# Nanobody replacements against a bacterial nucleotidyltransferase domain-containing protein

Target: MPEIVEKIKTDLKKSLDKIYADKLKRLILFGSYARGDARSDSDMDFLVVLDIKDSELNVYDEISRMNDDVYDLVLEHEVTISVVPISEEKYQYSIMPFIVNARNEGIAA

Starting nanobody, numbered sequentially like the target: QVQLQQSGGGLVQAGGSLRLSCAASGRTSRIRVMGWFRQAPGKEREFVGGIIFIIDTPTYADSVRGRFTISRDDAKATVYLQMNSLKPEDTAVYYCATFRSILGFGKEDSYDIWGQGTQVTVSS

The predicted pose of the binder on its target:
């Protein structure tokens, strides 16, 4: 679904730019949609890379901050969207498999 | 479908410890988050802490940070809440809950699968 994926990438980027402004460093599509093997019940997974110190980044708080805007996109496009906030430091240097995969296979929005 | 079975809990003196368990059964491979909530008498249910499995680093409410620890045993499909340095204000019914999306993590009304609840009572 290339057209819907591009639309969602654009709309999500817009929404997150309003929330985070210059703290939004990257928005990266990863997982099955980035690989091209998504099924109808697959989540569209996005890595939200923030200019927030890793020690100060609370995943619960950041997901809560994004929730309403992301839910609006889920309803509009009828695709399940998930957002995973991480620090710039963790994105650049972590060896966690999903982050390594996002660096290698991810599609910037 | 997924079912959650809780165990643990009970009565403990202030300063003591308890460990709660939340065992998942059914289609557990589709679970992406697990949350712990609690409800004291006459109060609204509140988020205690939770884990997004892909991140594998738990998040905690400020009121329990440093005292409570979440851990997993993937082989048993079980998540634990280790509660140390318990205080009377920790007295509540504790619930584990899950759903199939990361979106809504920590928001009570986003969770659609709940354990049965476990009473924790901390006496002074």

All structures and changes in binding were predicted by computation, and none was confirmed by measurement.

## Threonine 57 to alanine, phenylalanine 105 to tyrosine, aspartate 109 to glycine

The binder's Phe105, in CDR3, rested against the target's helical Tyr60 and Ile63. Thr57 in CDR2 and Asp109 in CDR3 had no steady partners. Against the starting design, the first reference, this variant showed a predicted loss in affinity. It could not be placed reliably on the target, leaving the cause unclear.

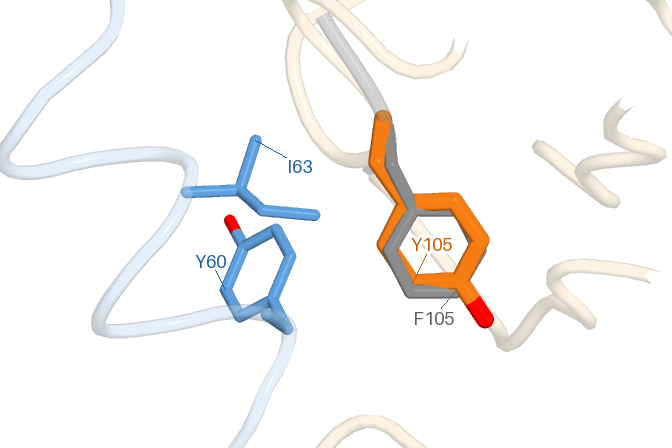
Phenylalanine 105 to tyrosine beside target Tyr60 and Ile63, with the old side chain gray, the new one orange and target residues blue. In every panel, a dashed line is a polar contact in that particular model; the text follows the consensus of the predictions, so the two can differ.

## Arginine 32 to leucine, lysine 107 to asparagine

The binder's Arg32, in CDR1, formed salt bridges with the target's Asp43 and Asp45. Lys107 in CDR3 lay against target Asn67 and paired with Asp68. Here the replacements sharply lowered predicted binding. No dependable pose emerged, but removing two positive charges that faced carboxylates was a plausible cause.

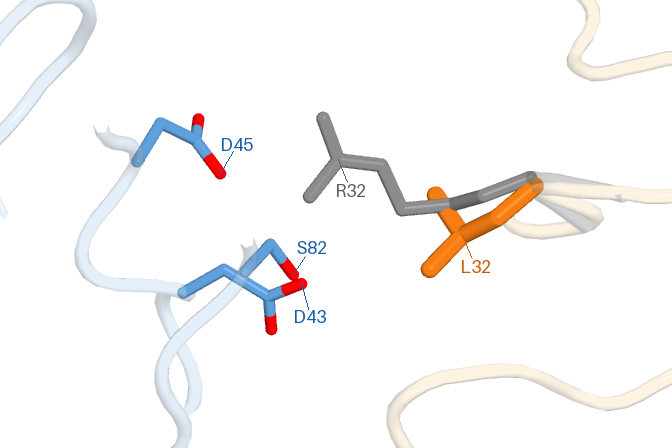
Arginine 32 to leucine, laid onto the earlier pose near target Asp43 and Asp45.

## Isoleucine 102 to threonine, phenylalanine 105 to tyrosine, glycine 106 to asparagine

In the binder's CDR3, Ile102 leaned on the target's strand residue Ser82, Phe105 met its Tyr60 and Ile63, and Gly106 grazed Tyr60. Once these replacements were introduced, the nanobody became a much tighter binder in the model, and the new reference.

Thr102 kept the packing and hydrogen-bonded to target Ser82 and the Val83 backbone. Tyr105 added hydrogen bonds to target Ser64 and the Tyr60 backbone, while Asn106 only brushed Ser64. Elsewhere, binder Ile52 and Thr57 engaged target Tyr60 as framework Phe47 left it, and binder Leu103 and Lys107 stopped packing against target Asn67. Threonine, branched like isoleucine but polar, probably suited the exposed strand, although no replacement was tested alone.

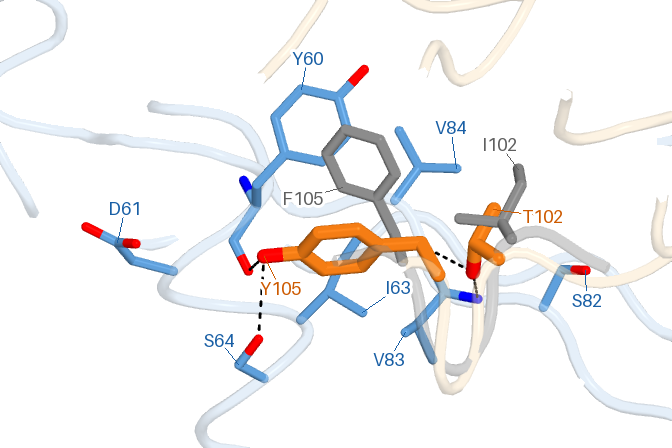
Phenylalanine 105 to tyrosine and isoleucine 102 to threonine, with target Tyr60, Ser64, Ser82 and Val83.

## Arginine 32 to lysine, isoleucine 54 to leucine

The binder's Arg32 paired with target Asp43 and Asp45, and its Ile54, in CDR2, touched target Phe98. The variant was predicted to bind better and became the reference. Lys32 preserved both salt bridges, and Leu54 reached target Phe30 as well as Phe98, perhaps fitting the aromatic patch more closely. The gain came even though binder Lys107 lost its salt bridge to target Asp68.

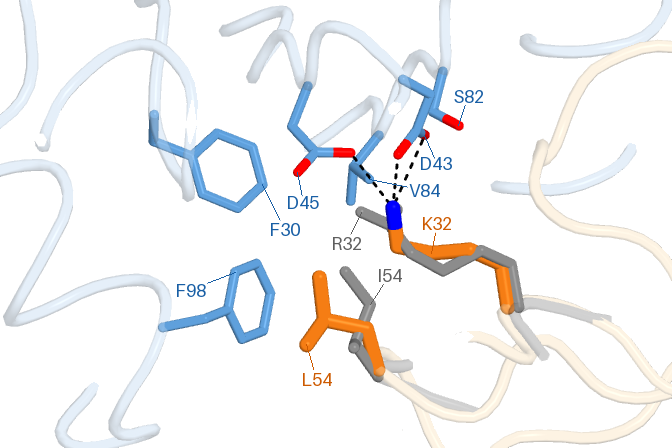
Isoleucine 54 to leucine and arginine 32 to lysine, with target Phe30, Phe98, Asp43 and Asp45.

## Isoleucine 51 to tryptophan, tyrosine 105 to histidine

The binder's Ile51, in CDR2, skimmed target Tyr60, while Tyr105 was held against the target helix by packing and hydrogen bonds. Predicted binding deteriorated greatly versus the reference. Trp51 gained nothing, and His105 retained only packing on target Tyr60. Its smaller, more polar ring probably covered the helix poorly.

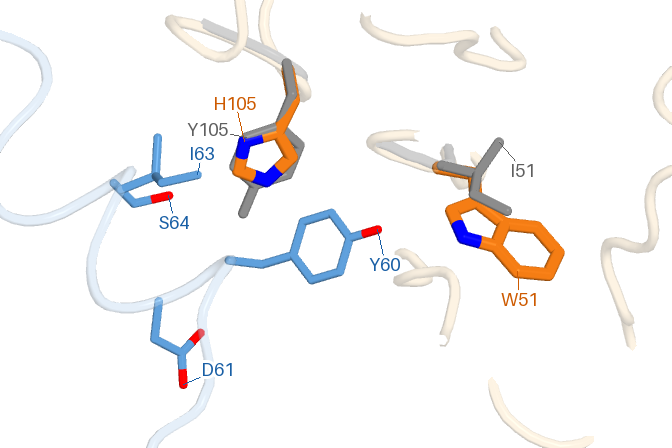
Tyrosine 105 to histidine and isoleucine 51 to tryptophan, near target Tyr60, Ile63 and Ser64.

## Glycine 50 to tyrosine, threonine 59 to serine, tyrosine 105 to lysine

All three binder residues met target Tyr60: Gly50 faintly, Thr59 from CDR2 by packing, and Tyr105 by packing and a hydrogen bond. The variant showed a large computed loss in affinity. The pose changed, bringing Tyr50 to target Val59, Ser59 to target Asp54 and Lys90, and Lys105 to target Glu78. Added bulk at 50 and the missing ring at 105 may both have disfavored the earlier fit.

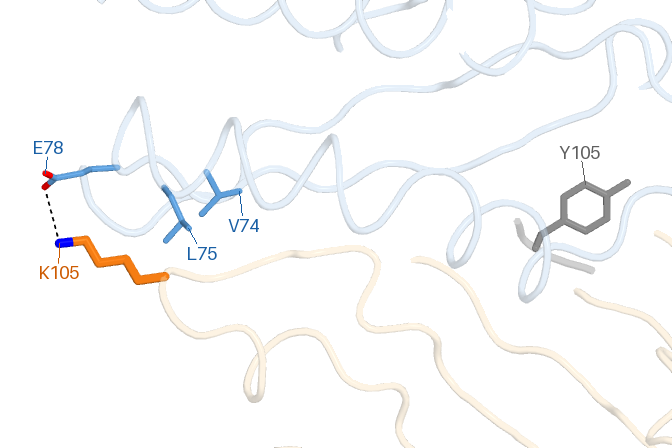
Tyrosine 105 to lysine near target Val74, Leu75 and Glu78, with the old binder laid onto the new pose.

## Threonine 59 to aspartate, serine 101 to threonine

The binder's Thr59 lay against target Tyr60, and Ser101 in CDR3 hydrogen-bonded to the target's Ile81 backbone. Here the pair lowered predicted binding severely. Asp59 stayed on Tyr60, and Thr101 kept its bond while adding contacts with target Thr80 and Ser82. Binder Tyr105, however, lost its hydrogen bonds. A charge against an aromatic ring, or a shifted CDR3, may have outweighed the additions.

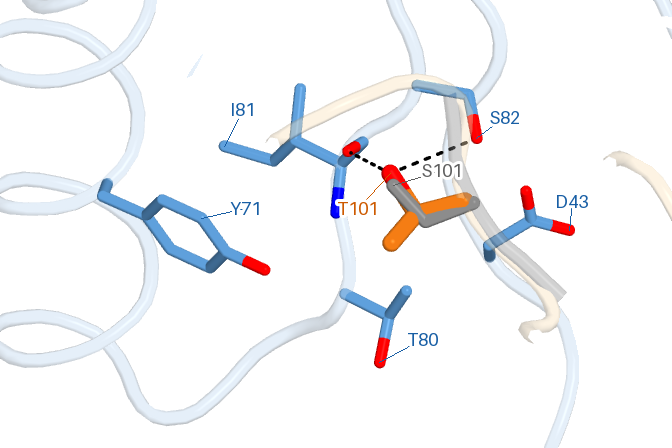
Serine 101 to threonine beside target Thr80, Ile81 and Ser82.

## Arginine 27 to serine, glycine 50 to glutamate, arginine 100 to glutamine

The binder's Arg27, in CDR1, formed a salt bridge with the target's loop residue Asp41. Arg100 in CDR3 lay against that aspartate and bonded to its backbone, while Gly50 grazed target Tyr60. With these replacements, the nanobody became a far weaker binder in the model. No pose was trustworthy, but losing two positive charges and adding a negative one probably suited this acidic surface badly.

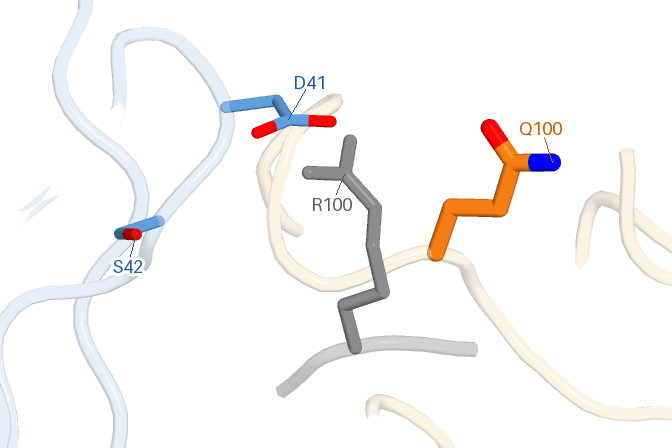
Arginine 100 to glutamine, laid onto the earlier pose beside target Asp41 and Ser42.

## Isoleucine 51 to leucine, isoleucine 55 to asparagine, serine 101 to leucine

In the binder, Ile51 skimmed target Tyr60, Ile55 in CDR2 nestled against target Val59 and Val84, and Ser101 bonded to the target's Ile81 backbone. The variant was predicted to bind far worse, and its placement was uncertain. An amide facing valines and a leucine replacing a small hydrogen-bonding group were both plausible liabilities.

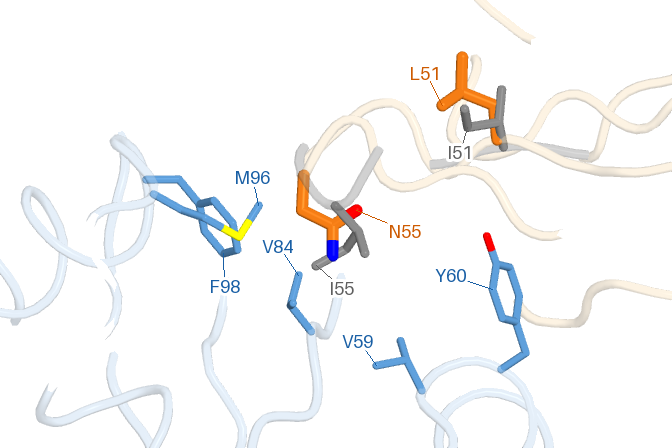
Isoleucine 55 to asparagine and isoleucine 51 to leucine, near target Val59, Tyr60 and Val84.

## Leucine 54 to valine, serine 101 to glutamate, asparagine 106 to threonine

The binder's Leu54 touched target Phe30 and Phe98, Ser101 held the target's Ile81 backbone, and Asn106 brushed target Ser64. Predicted binding fell steeply from the reference. Without a reliable pose, the explanation remained tentative: valine might not span the phenylalanines, and glutamate brought negative charge near target Asp43.

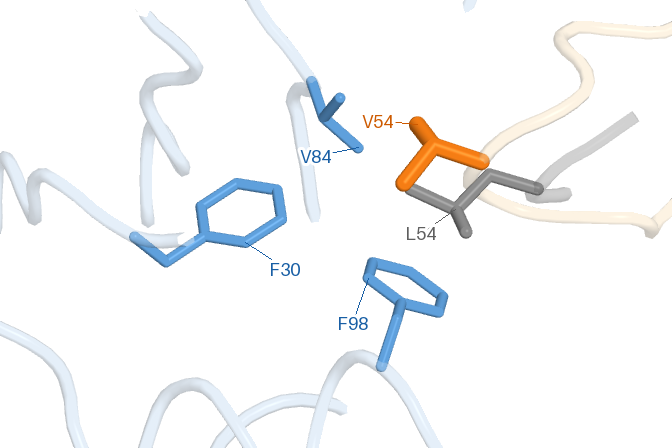
Leucine 54 to valine beside target Phe30, Val84 and Phe98.

## Arginine 100 to asparagine, serine 101 to alanine

The binder's Arg100 and Ser101 hydrogen-bonded to the backbones of target Asp41 and Ile81, respectively. The variant showed a predicted loss in affinity. Asn100 kept its bond but not arginine's packing, and Ala101 made only glancing contacts. Binder Arg27 also lost its salt bridge to target Asp41, so a looser hold on both loop and strand was a likely cause.

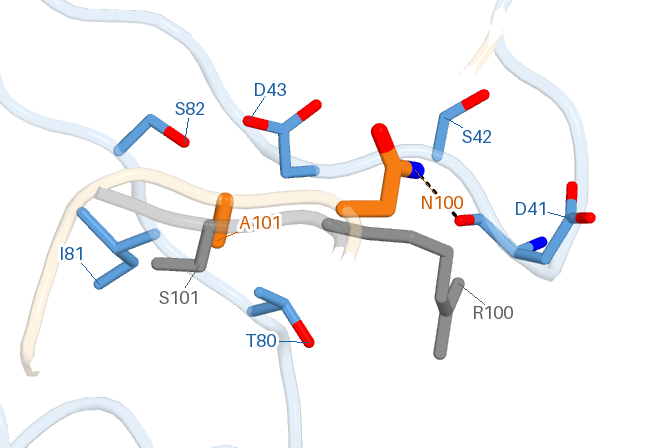
Arginine 100 to asparagine and serine 101 to alanine, with target Asp41, Ile81 and Ser82.

## Leucine 54 to isoleucine, arginine 100 to isoleucine

The binder's Leu54 sat against target Phe30 and Phe98, and Arg100 against target Asp41. Here the replacements lowered predicted binding. Ile54 still reached both rings, whereas Ile100 left Asp41 for target Thr80. This pointed tentatively to the loss of arginine's charge and hydrogen bond.

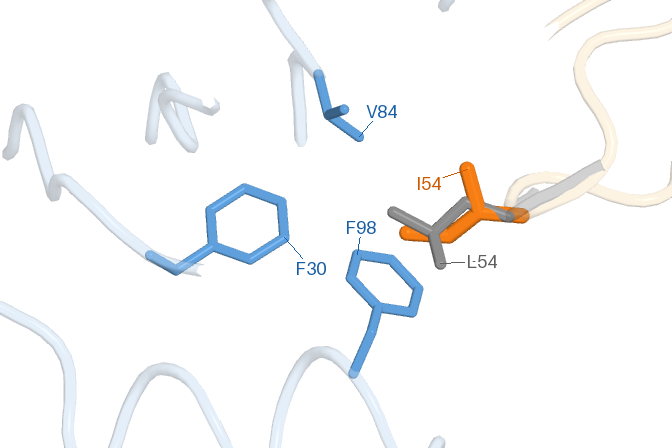
Leucine 54 to isoleucine beside target Phe30, Val84 and Phe98.

## Valine 33 to threonine, phenylalanine 99 to glutamine

Neither the binder's Val33, in CDR1, nor its Phe99, in CDR3, touched the target steadily. Once both were replaced, the nanobody became a tighter binder in the model and took over as the reference. The new residues had no steady partners either. Binder Leu103 gained packing on target Tyr71, but that had also appeared in losing variants, so the contacts did not explain the improvement.

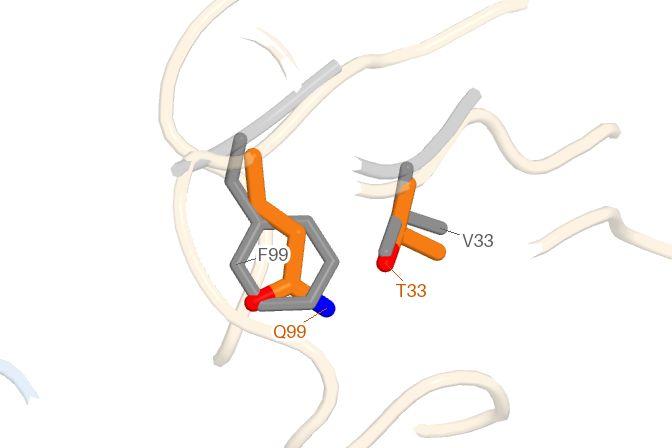
Valine 33 to threonine and phenylalanine 99 to glutamine, with no target residue close enough to be drawn.

## Serine 101 to alanine, glycine 104 to valine

The binder's Ser101 bonded to the target's Ile81 backbone, and Gly104 in CDR3 used its own backbone to bond to target Asn67. The variant was predicted to bind much worse. Both bonds disappeared, although Val104 rested on Asn67, and neighboring Tyr105 lost hold of target Ile63 and Ser64. Valine's branching close to the backbone may have distorted the loop.

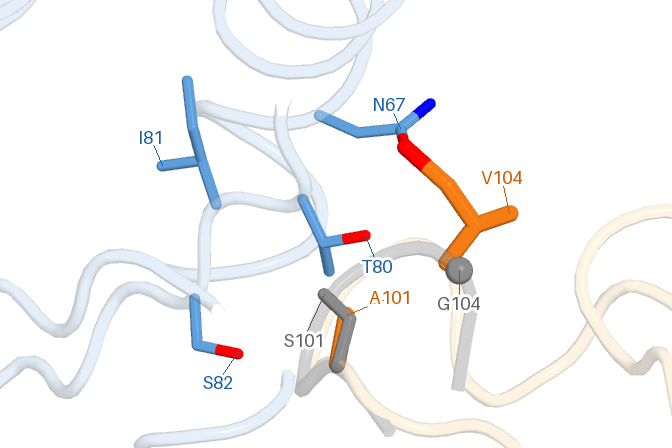
Serine 101 to alanine and glycine 104 to valine, with target Asn67, Ile81 and Ser82.

## Leucine 54 to tryptophan, isoleucine 55 to tyrosine, tyrosine 105 to arginine

The binder's Leu54 met target Phe30 and Phe98, Ile55 met target Val59, and Tyr105 lay along the target helix. Predicted binding deteriorated markedly versus the reference. Trp54 added contacts with target Asp45 and Val84, and Tyr55 stayed on Val59. Arg105 retained packing on target Tyr60 and the Ser64 bond but lost Ile63 and the backbone bond. The larger CDR2 rings apparently could not offset this, and may themselves have crowded the site.

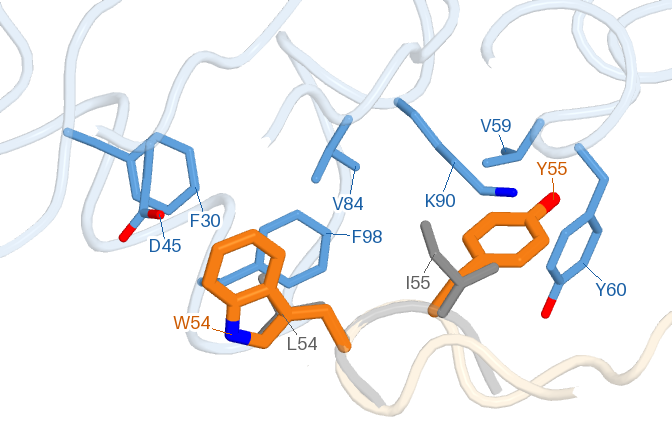
Leucine 54 to tryptophan and isoleucine 55 to tyrosine, with target Phe30, Asp45, Val59, Val84 and Phe98.

## Serine 101 to alanine, glycine 104 to arginine

The binder's Ser101 and Gly104 hydrogen-bonded to target Ile81 and Asn67, respectively. The variant showed a computed loss in affinity. Ala101 again lost its bond, but Arg104 preserved the backbone bond and lay against target Asn67 and Tyr71. The loss was milder than with Val104 in the same background, suggesting that the loop tolerated a side chain unbranched near the backbone more readily.

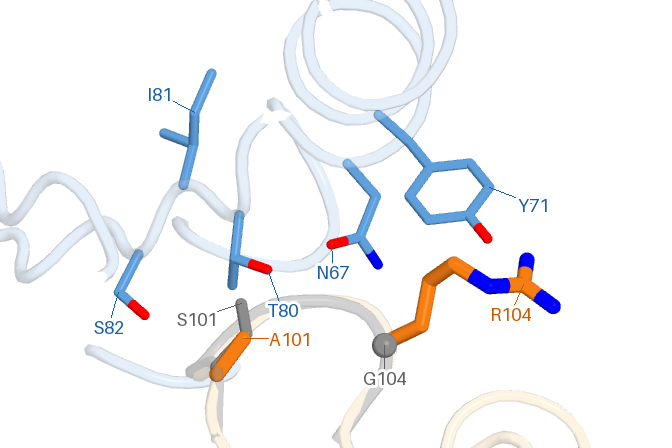
Serine 101 to alanine and glycine 104 to arginine, with target Asn67, Tyr71 and Ile81.

## Serine 101 to glycine, tyrosine 105 to methionine

The binder's Ser101 gripped the target strand at Ile81, and Tyr105 gripped the helix at Tyr60, Ile63 and Ser64. Here the pair greatly lowered predicted binding. Gly101 merely grazed target Ser82, binder Thr102 lost its contacts there, and Met105 kept only Tyr60. Two flexible replacements probably loosened CDR3 at both sites.

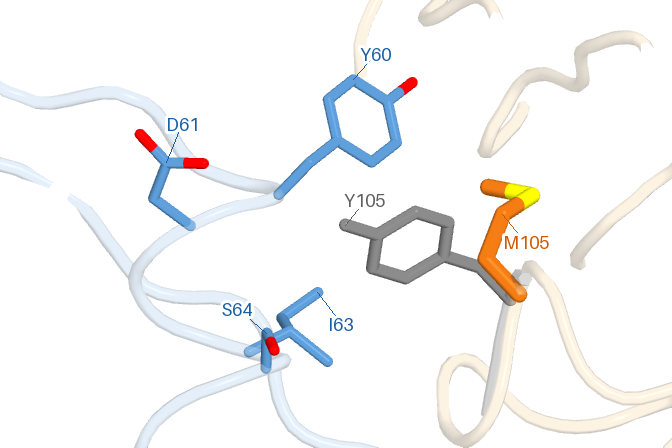
Tyrosine 105 to methionine beside target Tyr60, Ile63 and Ser64.

## Arginine 30 to histidine, leucine 103 to aspartate

The binder's Arg30, in CDR1, held target Asp41 through a salt bridge, packing and a hydrogen bond. Leu103 in CDR3 lay against the target's helical Val70 and Tyr71. After this step, the nanobody was a far weaker binder in the model. His30 scarcely reached Asp41. Asp103 bonded to target Asn67 but left Tyr71, and binder Gly104 lost its own bond to Asn67. The broken ion pair and a carboxylate on a hydrophobic patch probably both contributed.

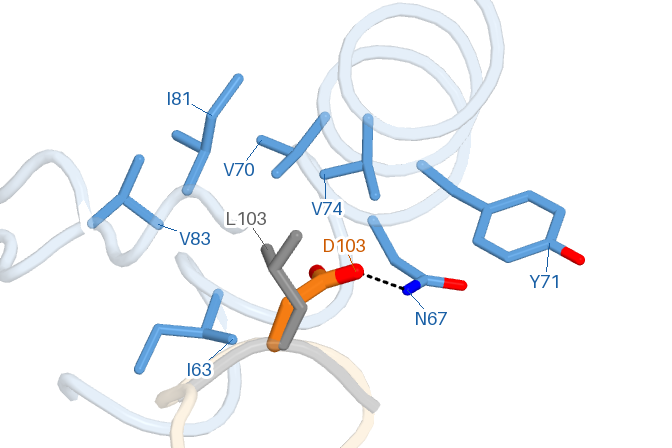
Leucine 103 to aspartate among target Ile63, Asn67, Val70 and Tyr71.

## Tyrosine 105 to phenylalanine, aspartate 109 to glycine

The binder's Tyr105 packed against target Tyr60 and Ile63 and hydrogen-bonded to the helix, while Asp109 had no steady partner. The variant was predicted to bind about as well, and the reference stayed. Phe105 kept the packing without the hydrogen bonds, and Gly109 remained unengaged. Unless the two replacements offset each other, the ring mattered more than its hydroxyl.

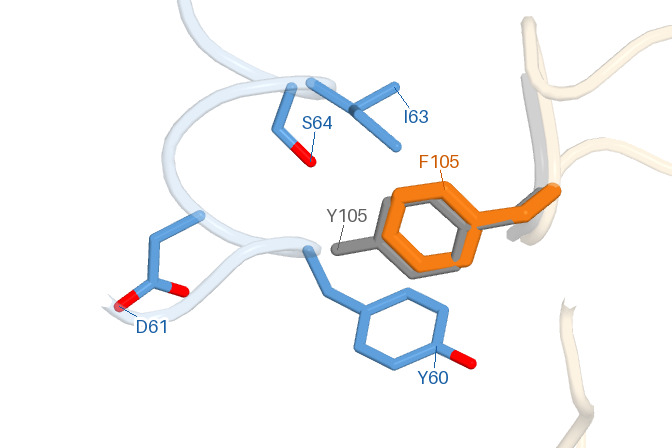
Tyrosine 105 to phenylalanine beside target Tyr60, Ile63 and Ser64.

## The final design and what the target favored

The best design carried Lys32, Thr33, Leu54, Gln99, Thr102, Tyr105 and Asn106. It had a confidently modelled interface and was predicted to bind far better than the start.

Final sequence: QVQLQQSGGGLVQAGGSLRLSCAASGRTSRIKTMGWFRQAPGKEREFVGGIIFLIDTPTYADSVRGRFTISRDDAKATVYLQMNSLKPEDTAVYYCATQRSTLGYNKEDSYDIWGQGTQVTVSS

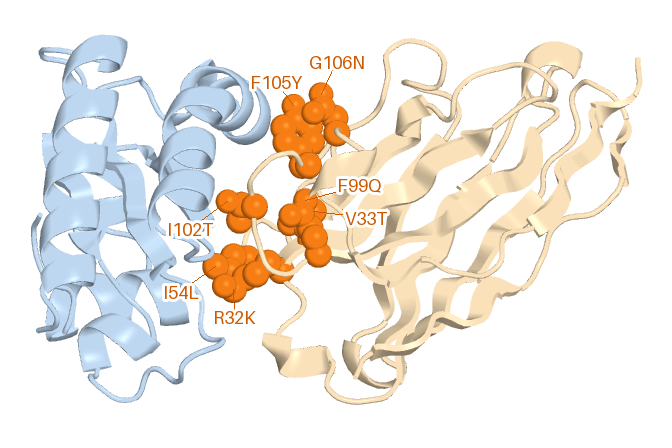
The final complex, with the target pale blue, the binder pale orange and side chains that differ from the start as orange spheres.

Because replacements always came in groups, each preference remained an inference. On the target's helix, the predictions favored a six-membered aromatic ring at binder position 105 against Tyr60 and Ile63, leucine at 103 against Val70 and Tyr71, and glycine at 104 bonding to Asn67. Binder Ile52, Thr57 and Thr59 also held target Tyr60. Along the target's strand from Ile81 to Val83, the small hydroxyl-bearing Ser101 and Thr102 were favored.

The target's Asp41, Asp43 and Asp45 called for positive charge, supplied by binder Arg30 and Lys32, with Arg100 also worth keeping. Its Phe30, Phe98 and Val59 suited medium-sized aliphatic side chains, Leu54 and Ile55. The predictions disfavored variants that removed those positive charges, put carboxylates against hydrophobic surfaces, replaced Ser101, enlarged Gly50 or Gly104, or gave position 105 anything other than tyrosine or phenylalanine.